The target is a nucleotidyltransferase domain-containing protein from Candidatus Nanohalobium constans.

Target sequence: MSELPHRKAFEQFAEQAQKELGDSLDKLFLYGSVACDQQTEQSDVDILAVVEVTDQKEKLRDIAFEIGIQYGISFSPIVKTEKEYEEMKNTVYGREVRSTGELYV

Starting nanobody, numbered sequentially along the chain: EVQLQASGGGLVQPGGSLRLSCAASGIRLFLLILSWYRQAPGKQREVVATIKVGGSTNYQDSVEGRFTISRDMAKNTVYLQMNSLKPEDTAVYFCNARKVSRSDVDYWGQGTQVTVSS

Predicted structure:
């Protein structure tokens, strides 16, 4: 099986996000095709991140963009506050992320 | 649901070896500090080995040189290799996973008994 860069890119994102956000990063999920090992070259790295404060959303999106350029792939980061996550976690989307994704934080 | 499952304990003679395993489900171990603890009868639970996210390790003085903590991210499992076992190593061993920045968020496995006797 060829080694596509998506999972390695995600791991670099996860390490950087934890380093820069620390306690502000409450949850980090990898989901979608990469989490199921079904990615193609055109697949995005799908992420749901939960942060304590709104200011951290842009920081995470910037990290994802920069690493995406480095690996030649796209990230699709969805970033929510803790309150927003509590409101959406039991929607169809939230349940799918929790049931099919991989939790890292 | 996050679960840690420790296994690999048993009865062994002094000088023997055992390898403990702790498999995780519900969370990837990649960003967690991983430790093995032990609790002997009538004593408090104590940490024996820790591996940090970056891979650096720390050991209790009494086990250093004899025990080795390691991890396998593909199997989402942390190990404790125990060599040159002594009767004083007899205890229930527990694995622990902890977030780097949130010290009050711990996950604990059920224990596995290690008994070292002739």
């Amino acid at each position: 099986m060829s080694e596509l860069p998506h999972r390695k890119a995600f791991e670099q994102f996860a390490e950087q996000a934890q380093k820069e956000l620390g306690d502000s990063l409450d949850k980090l999920f990898l989901y979608g095709s990469v989490a199921c090992d079904q990615q193609t070259e055109q697949s995005d790295v799908d992420i749901l991140a939960v942060v304590e404060v709104t200011d951290q959303k842009e920081k995470l999106r910037d990290i994802a963009f920069e690493i995406g350029i480095q690996y030649g792939i796209s990230f699709s980061p969805i970033v929510k506050t803790e309150k927003e996550y509590e409101e959406m976690k039991n929607t169809v989307y939230g349940r799918e992320v929790r049931s099919t994704g991989e939790l890292y934080v | 649901e996050v679960q840690l499952q420790a296994s690999g304990g048993g009865l062994v003679q002094p000088g023997g070896s055992l390898r403990l395993s702790c498999a995780a489900s519900g969370i990837r171990l990649f960003l967690l500090i991983l430790s093995w603890y032990r609790q002997a009868p009538g004593k408090q639970r104590e940490v024996v080995a820790t591996i940090k996210v970056g891979g650096s390790t720390n050991y209790q003085d009494s086990v250093e040189g004899r025990f080795t903590i390691s991890r396998d991210m593909a199997k989402n499992t942390v190990y404790l290799q125990m060599n040159s076992l002594k009767p004083e190593d007899t205890a229930v061993y527990f694995c622990n996973a902890r977030k780097v920045s949130r010290s009050d968020v711990d996950y604990w496995g059920q224990g596995t008994q290690v008994t070292v006797s002739s």

All structures and outcomes here were computed rather than measured, with each effect judged by comparing predicted interfaces.

## Trial 1: F30S + L31A

In the nanobody's CDR1, Phe30 lay against target Glu11, Glu15 and Tyr104, while Leu31 met target Ala14, Glu15, Gln18 and Tyr104. Shrinking both brought a large predicted loss, and the variant could not be placed reliably. Serine and alanine probably left too little nonpolar surface to cover this patch.

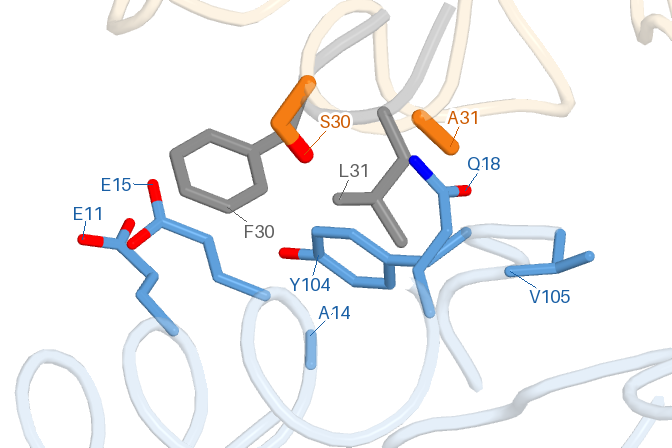
F30S + L31A overlaid on the earlier pose near target Glu11, Ala14, Glu15, Gln18 and Tyr104, with old side chains gray, new ones orange and target residues blue. Each close-up shows one of several predicted models, with close polar atoms joined by dashes; some don't hold up in repeat predictions, and the text doesn't count them.

## Trial 2: F30I + L34M

Binder Phe30 was changed again, along with Leu34, a CDR1 residue with no consistent target contact. By the model, this variant was far less likely to bind. No dependable pose emerged. Isoleucine branches next to the backbone and may have fitted poorly, though methionine could also have disturbed the loop.

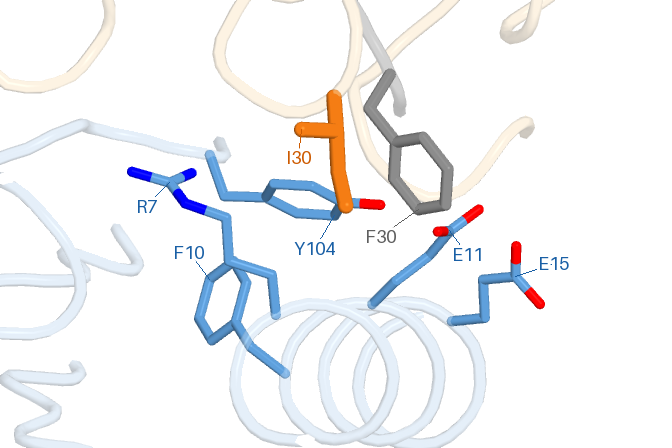
F30I beside target Glu11, Glu15 and Tyr104.

## Trial 3: F30L + R102K

Leucine replaced binder Phe30. In CDR3, lysine replaced Arg102, which had hydrogen-bonded to the backbone of target Asp23 and formed salt bridges with target Asp26 and Glu82. The pair gave a predicted gain and became the current lead.

Binder Leu30 kept phenylalanine's partners, so an aromatic ring was unnecessary there. Lys102 only grazed target Asp23, and binder Arg28 now sat near the like-charged target Arg7. These contacts do not explain the gain.

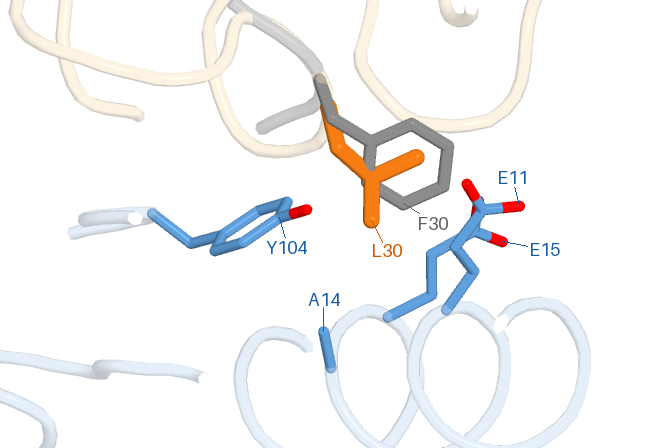
F30L beside target Glu11, Ala14, Glu15 and Tyr104.

## Trial 4: R28N + L31F

Binder Arg28, in CDR1, rested along target Glu102, Leu103 and Tyr104, sharing a backbone hydrogen bond with Leu103. It was shortened while binder Leu31, against the target helix, was enlarged. The predicted loss was large, and the placement uncertain. Asparagine may have been too short to cover the strand, or phenylalanine too bulky for the helix.

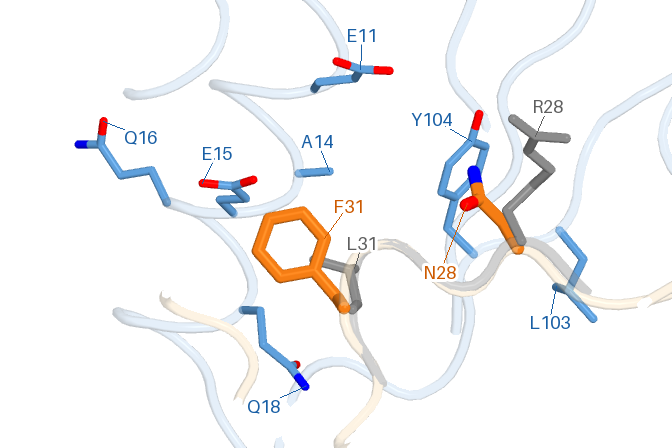
R28N + L31F overlaid on the earlier pose near target Ala14, Gln18, Leu103 and Tyr104.

## Trial 5: R28M + L30M

Methionine replaced both binder Arg28, on the target strand, and Leu30, against target Glu11, Glu15 and Tyr104. The model rated this variant less likely to bind. Both methionines kept the surface contacts, and the backbone bond survived. Perhaps arginine's charge had helped near target Glu102, or the more flexible methionine fitted less snugly than leucine.

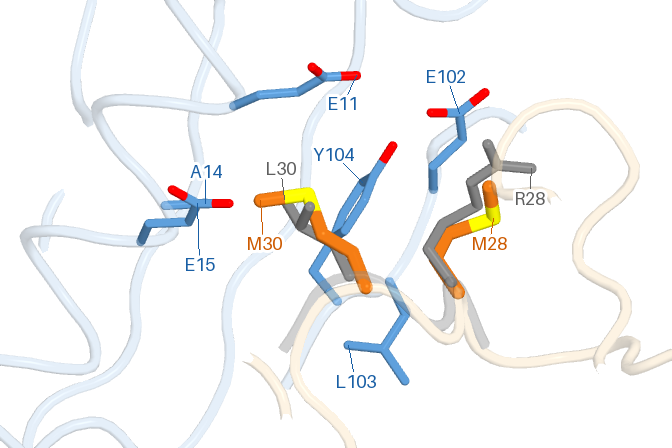
R28M + L30M beside target Glu11, Glu15, Glu102, Leu103 and Tyr104.

## Trial 6: I27V + L31A

Binder Ile27, in CDR1, touched target Leu103, and binder Leu31 covered target Ala14 and its neighbours. Trimming both caused a large predicted loss, with no trustworthy pose. L31A had also appeared in trial 1, making lost helix contact the likelier cause, although it was never tested alone.

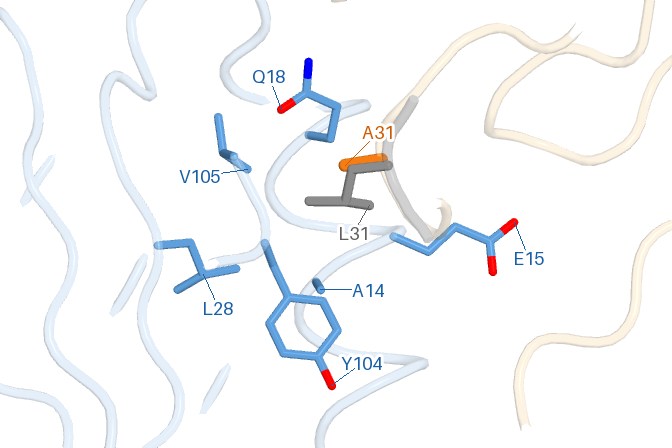
L31A beside target Ala14, Glu15, Gln18 and Tyr104.

## Trial 7: L30N + V100G

This trial changed binder Leu30 and Val100, a CDR3 residue resting against target Gln18. Binding became far less likely, by the model. Asn30 kept target Tyr104 but lost Glu11 and Glu15, and Gly100 merely brushed target Asp23. Even charged residues such as glutamate have nonpolar stems, which leucine probably covered better than the similarly sized but polar asparagine.

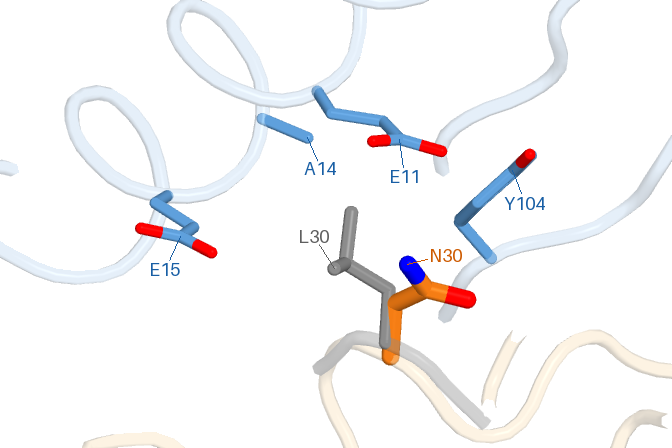
L30N beside target Glu11, Glu15 and Tyr104.

## Trial 8: R28Q + K99R

Binder Arg28 gave up its charge, while CDR3 Lys99, then only lightly touching target Asp26 and Val105, became arginine. A large predicted loss followed, and the model found no convincing arrangement. Earlier losses involving position 28 cast suspicion on the glutamine, but this pair could not settle the matter.

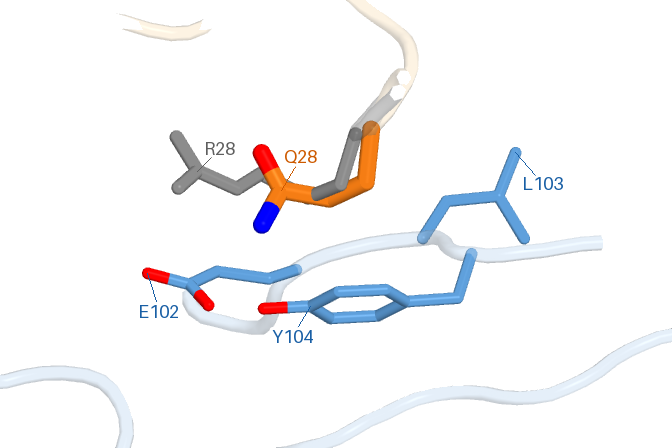
R28Q overlaid on the earlier pose near target Glu102, Leu103 and Tyr104.

## Trial 9: L31P + K102R

Proline replaced binder Leu31 against the helix, and binder Lys102, at the fringe of target Asp23, reverted to arginine. The variant was much less likely to bind in the model and had no reliable pose. The starting design had docked with Arg102, so proline was the likelier cause: it restricts the backbone and lacks leucine's reach.

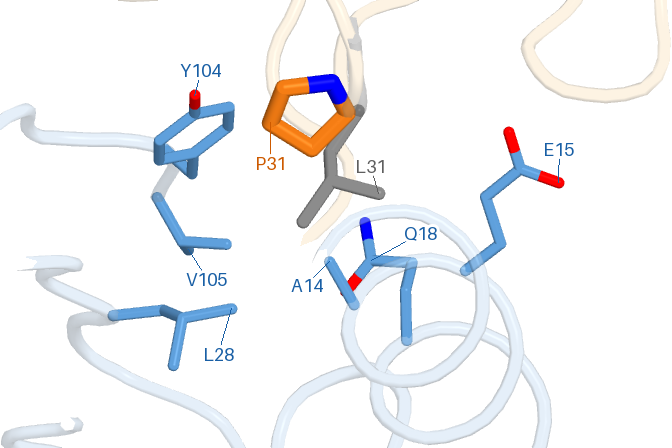
L31P overlaid on the earlier pose near target Ala14, Glu15, Gln18 and Tyr104.

## Trial 10: I27W + V100Q

Binder Ile27, against target Leu103, was enlarged, and binder Val100, against target Gln18, was made polar. The outcome was a predicted loss. Trp27 reached target Val105 as well as Leu103, but Gln100 hardly met Gln18. The weakened CDR3 contact may have outweighed the added one, or tryptophan may have fitted awkwardly.

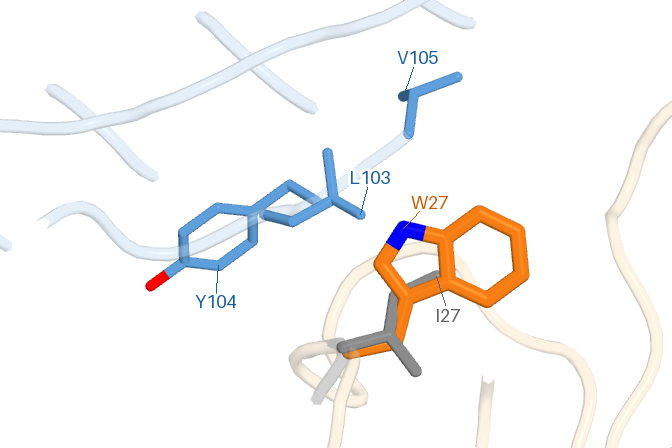
I27W beside target Leu103, Tyr104 and Val105.

## Trial 11: I27F + S103K

Binder Ile27 traded its branched side chain, beside target Leu103, for a ring. Lysine replaced CDR3 Ser103, which had no steady target partner. By the model, this variant was more likely to bind, and it became the current lead.

Binder Lys103 formed salt bridges with target Asp26 and Glu82, while Phe27 only skimmed target Leu103 and Val105. Binder Leu32 gained target Val105, Lys99 bonded to the target Asp26 backbone, and Leu31 lost target Tyr104. Pairing a positive charge with the acidic patch plausibly helped, though neither mutation was isolated.

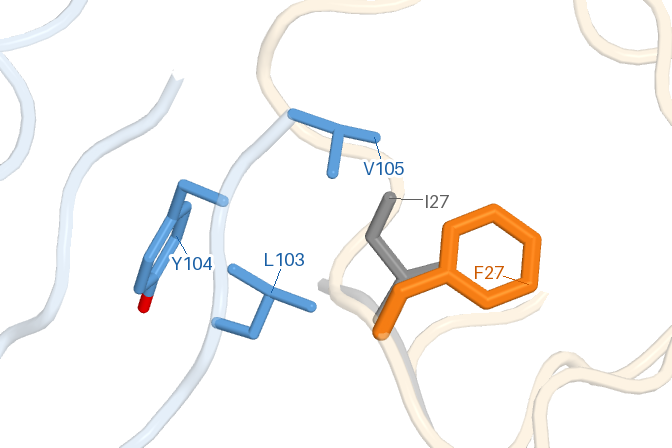
I27F beside target Leu103, Tyr104 and Val105.

## Trial 12: L30H + L31V

Both binder leucines on the helix were replaced. Leu30 touched target Glu11, Glu15 and Tyr104, while Leu31 touched target Ala14, Glu15 and Gln18, with a backbone hydrogen bond to Gln18. The predicted loss was large, with no credible pose. Histidine's polarity and valine's shorter reach could each have spoiled the fit.

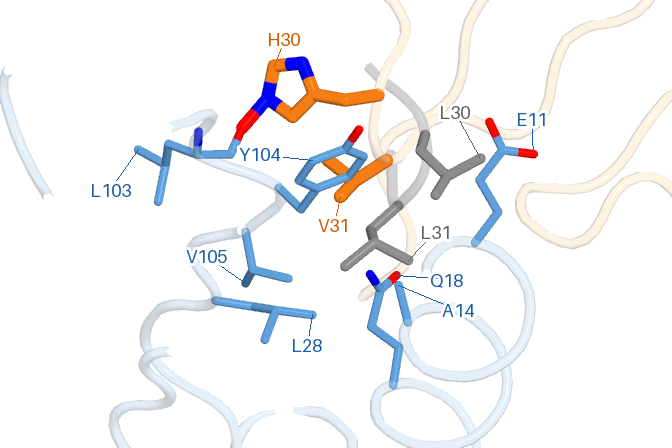
L30H + L31V beside target Glu11, Ala14, Gln18 and Tyr104.

## Trial 13: R28L + L32F

Leucine replaced binder Arg28 along the strand, and phenylalanine replaced CDR1 Leu32, which touched target Val105. The model judged binding far less likely and could not position the variant with confidence. Leucine lacked arginine's length and charge, while the new ring may have crowded the target's C-terminus.

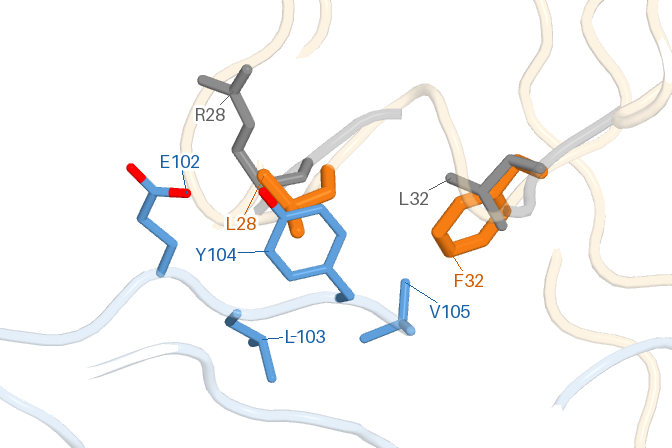
R28L + L32F overlaid on the earlier pose near target Glu102, Leu103, Tyr104 and Val105.

## Trial 14: L31N + S101G

Binder Leu31 was changed along with CDR3 Ser101, which contacted and hydrogen-bonded to target Asp23. Together they produced a large predicted loss.

The pose shifted. Asn31 bonded to the backbone of target Ala14 and touched Glu15, but lost Gln18. Gly101 only grazed target Asp23, and binder Lys99 lost its bond to target Asp26. The new hydrogen bond apparently could not repay what both loops gave up.

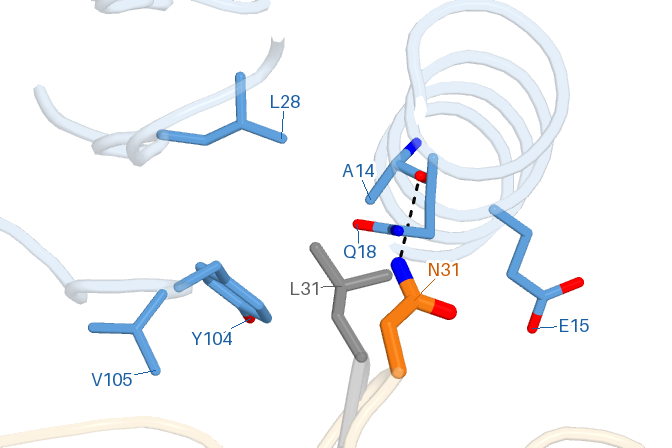
L31N beside target Ala14, Glu15 and Gln18.

## Trial 15: V100I + K102R

In CDR3, binder Val100 touched target Gln18, and the Lys102 backbone bonded to target Asp23. Enlarging both made binding less likely, by the model. Ile100 left Gln18 and just brushed Asp23. Arg102 touched Asp23 without the hydrogen bond and formed salt bridges with target Asp26, Glu52 and Glu82. Extra salt bridges thus did not ensure a gain, perhaps because the loop sat less well.

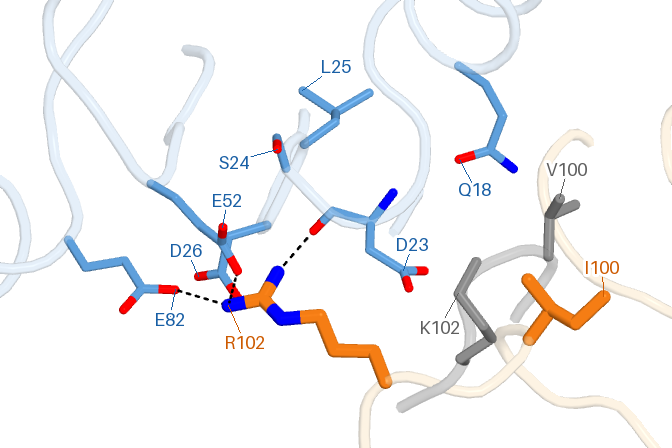
V100I + K102R beside target Gln18, Asp23, Asp26, Glu52 and Glu82.

## Trial 16: K99R + D106Q

Binder Lys99 hydrogen-bonded to the backbone of target Asp26, while binder Asp106, also in CDR3, had no regular target contact. Replacing them yielded a predicted gain, and this variant became the current lead.

Arg99 bonded to the backbones of target Gly22, Leu25 and Asp26 and touched Val105. Its guanidinium group can donate hydrogen bonds in several directions, which likely suited this loop and further implicated R28Q in trial 8. Gln106 made no steady contact, but removing a negative charge near an acidic target may also have helped.

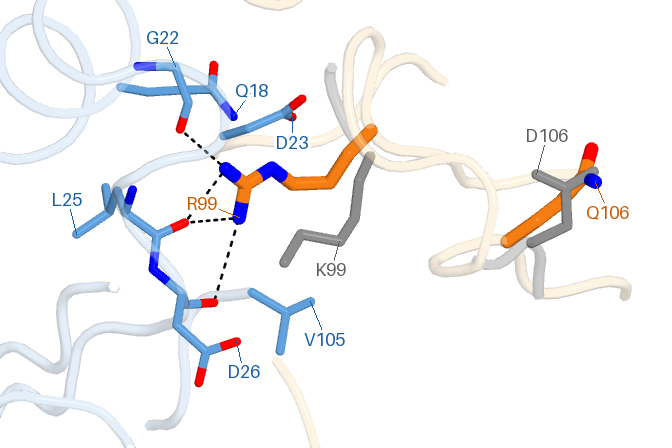
K99R + D106Q with target Gly22, Leu25, Asp26 and Val105.

## Trial 17: L31T + V53Y

Threonine replaced binder Leu31 on the helix, and tyrosine replaced CDR2 Val53, which scarcely reached target Gln18. This variant was far less likely to bind, according to the model. Thr31 retained only target Ala14. Tyr53 met target Glu15, while binder Leu30 lost it. Threonine probably covered too little of the helix, and tyrosine may have displaced Leu30.

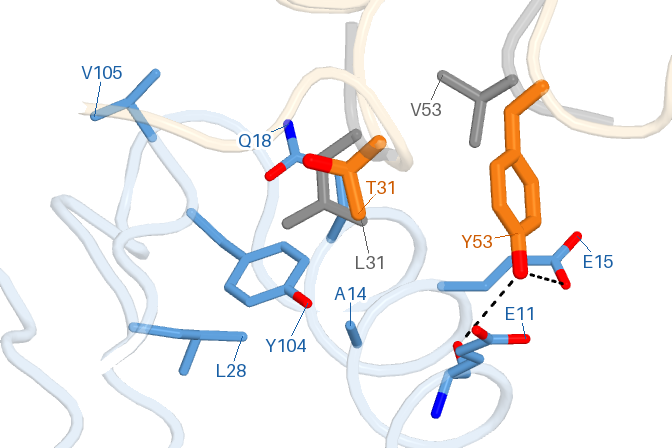
L31T + V53Y beside target Ala14, Glu15 and Gln18.

## Trial 18: F27W + K102G

Binder Phe27 lightly touched target Leu103 and Val105, and binder Lys102 lay against target Asp23 with a backbone hydrogen bond. Changing them led to a large predicted loss and an unresolved pose. Glycine may have loosened CDR3, and tryptophan at position 27 had also accompanied the loss in trial 10.

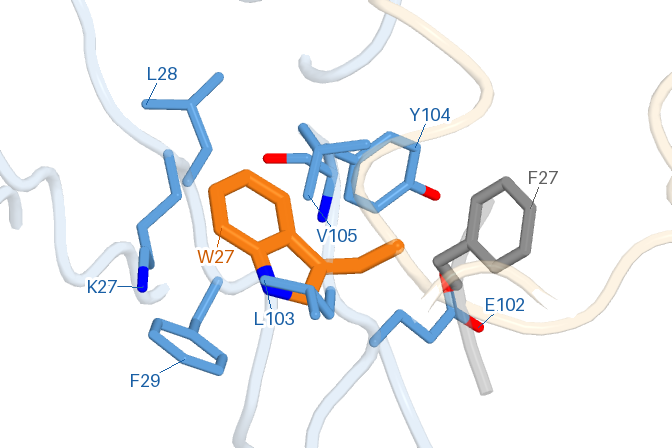
F27W overlaid on the earlier pose near target Leu103, Tyr104 and Val105.

## Trial 19: L32Y + Y107L

Binder Leu32 and CDR3 Tyr107 both rested against target Val105. Exchanging their side chains gave a predicted loss. Tyr32 only skimmed target Tyr104 and Val105, and Leu107 had no steady partner. Binder Leu31 picked up Val105, but Arg28 lost its packing against target Leu103, and Arg99 lost its bond to target Asp26. The shapes around Val105 seemingly were not interchangeable.

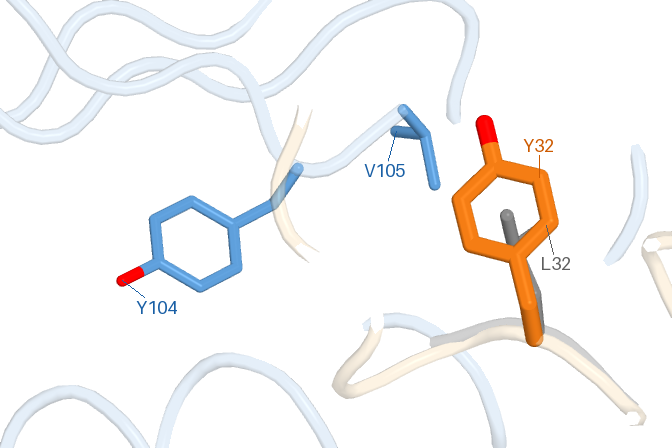
L32Y beside target Tyr104 and Val105.

## What the predictions favor

The best design came from trial 16 and carried I27F + F30L + K99R + R102K + S103K + D106Q. By the model, it was far more likely to bind than the starting nanobody, and its interface was confidently predicted.

Final sequence: EVQLQASGGGLVQPGGSLRLSCAASGFRLLLLILSWYRQAPGKQREVVATIKVGGSTNYQDSVEGRFTISRDMAKNTVYLQMNSLKPEDTAVYFCNARRVSKKDVQYWGQGTQVTVSS

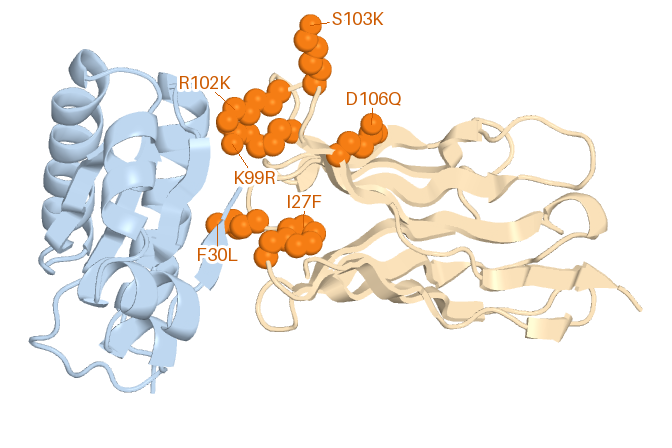
The final complex, with the target pale blue, the binder pale orange and side chains that differ from the start as orange spheres.

Because mutations came in pairs, preferences at single positions remain inferences. Against the target helix from Glu11 to Gln18, the predictions favored leucine at binder positions 30 and 31. Phenylalanine also served at 30, but every variant replacing Leu31 suffered a large predicted loss. Along target Glu102 to Tyr104, they favored binder Arg28, with its long, charged side chain and backbone bond to target Leu103. Binder Leu32 and Tyr107 covered target Val105.

At the target segment from Gly22 to Asp26, the predictions favored hydrogen bonding: binder Arg99 to the backbone, with Ser101 and Lys102 beside target Asp23. Binder Lys103 arrived with a gain, though its salt bridges were not evident in the final interface.

The predictions argued against small or polar residues at binder position 30, replacing Arg28, Leu31 or Val100, tryptophan at 27, aromatic rings at 32, and glycine at 100 to 102.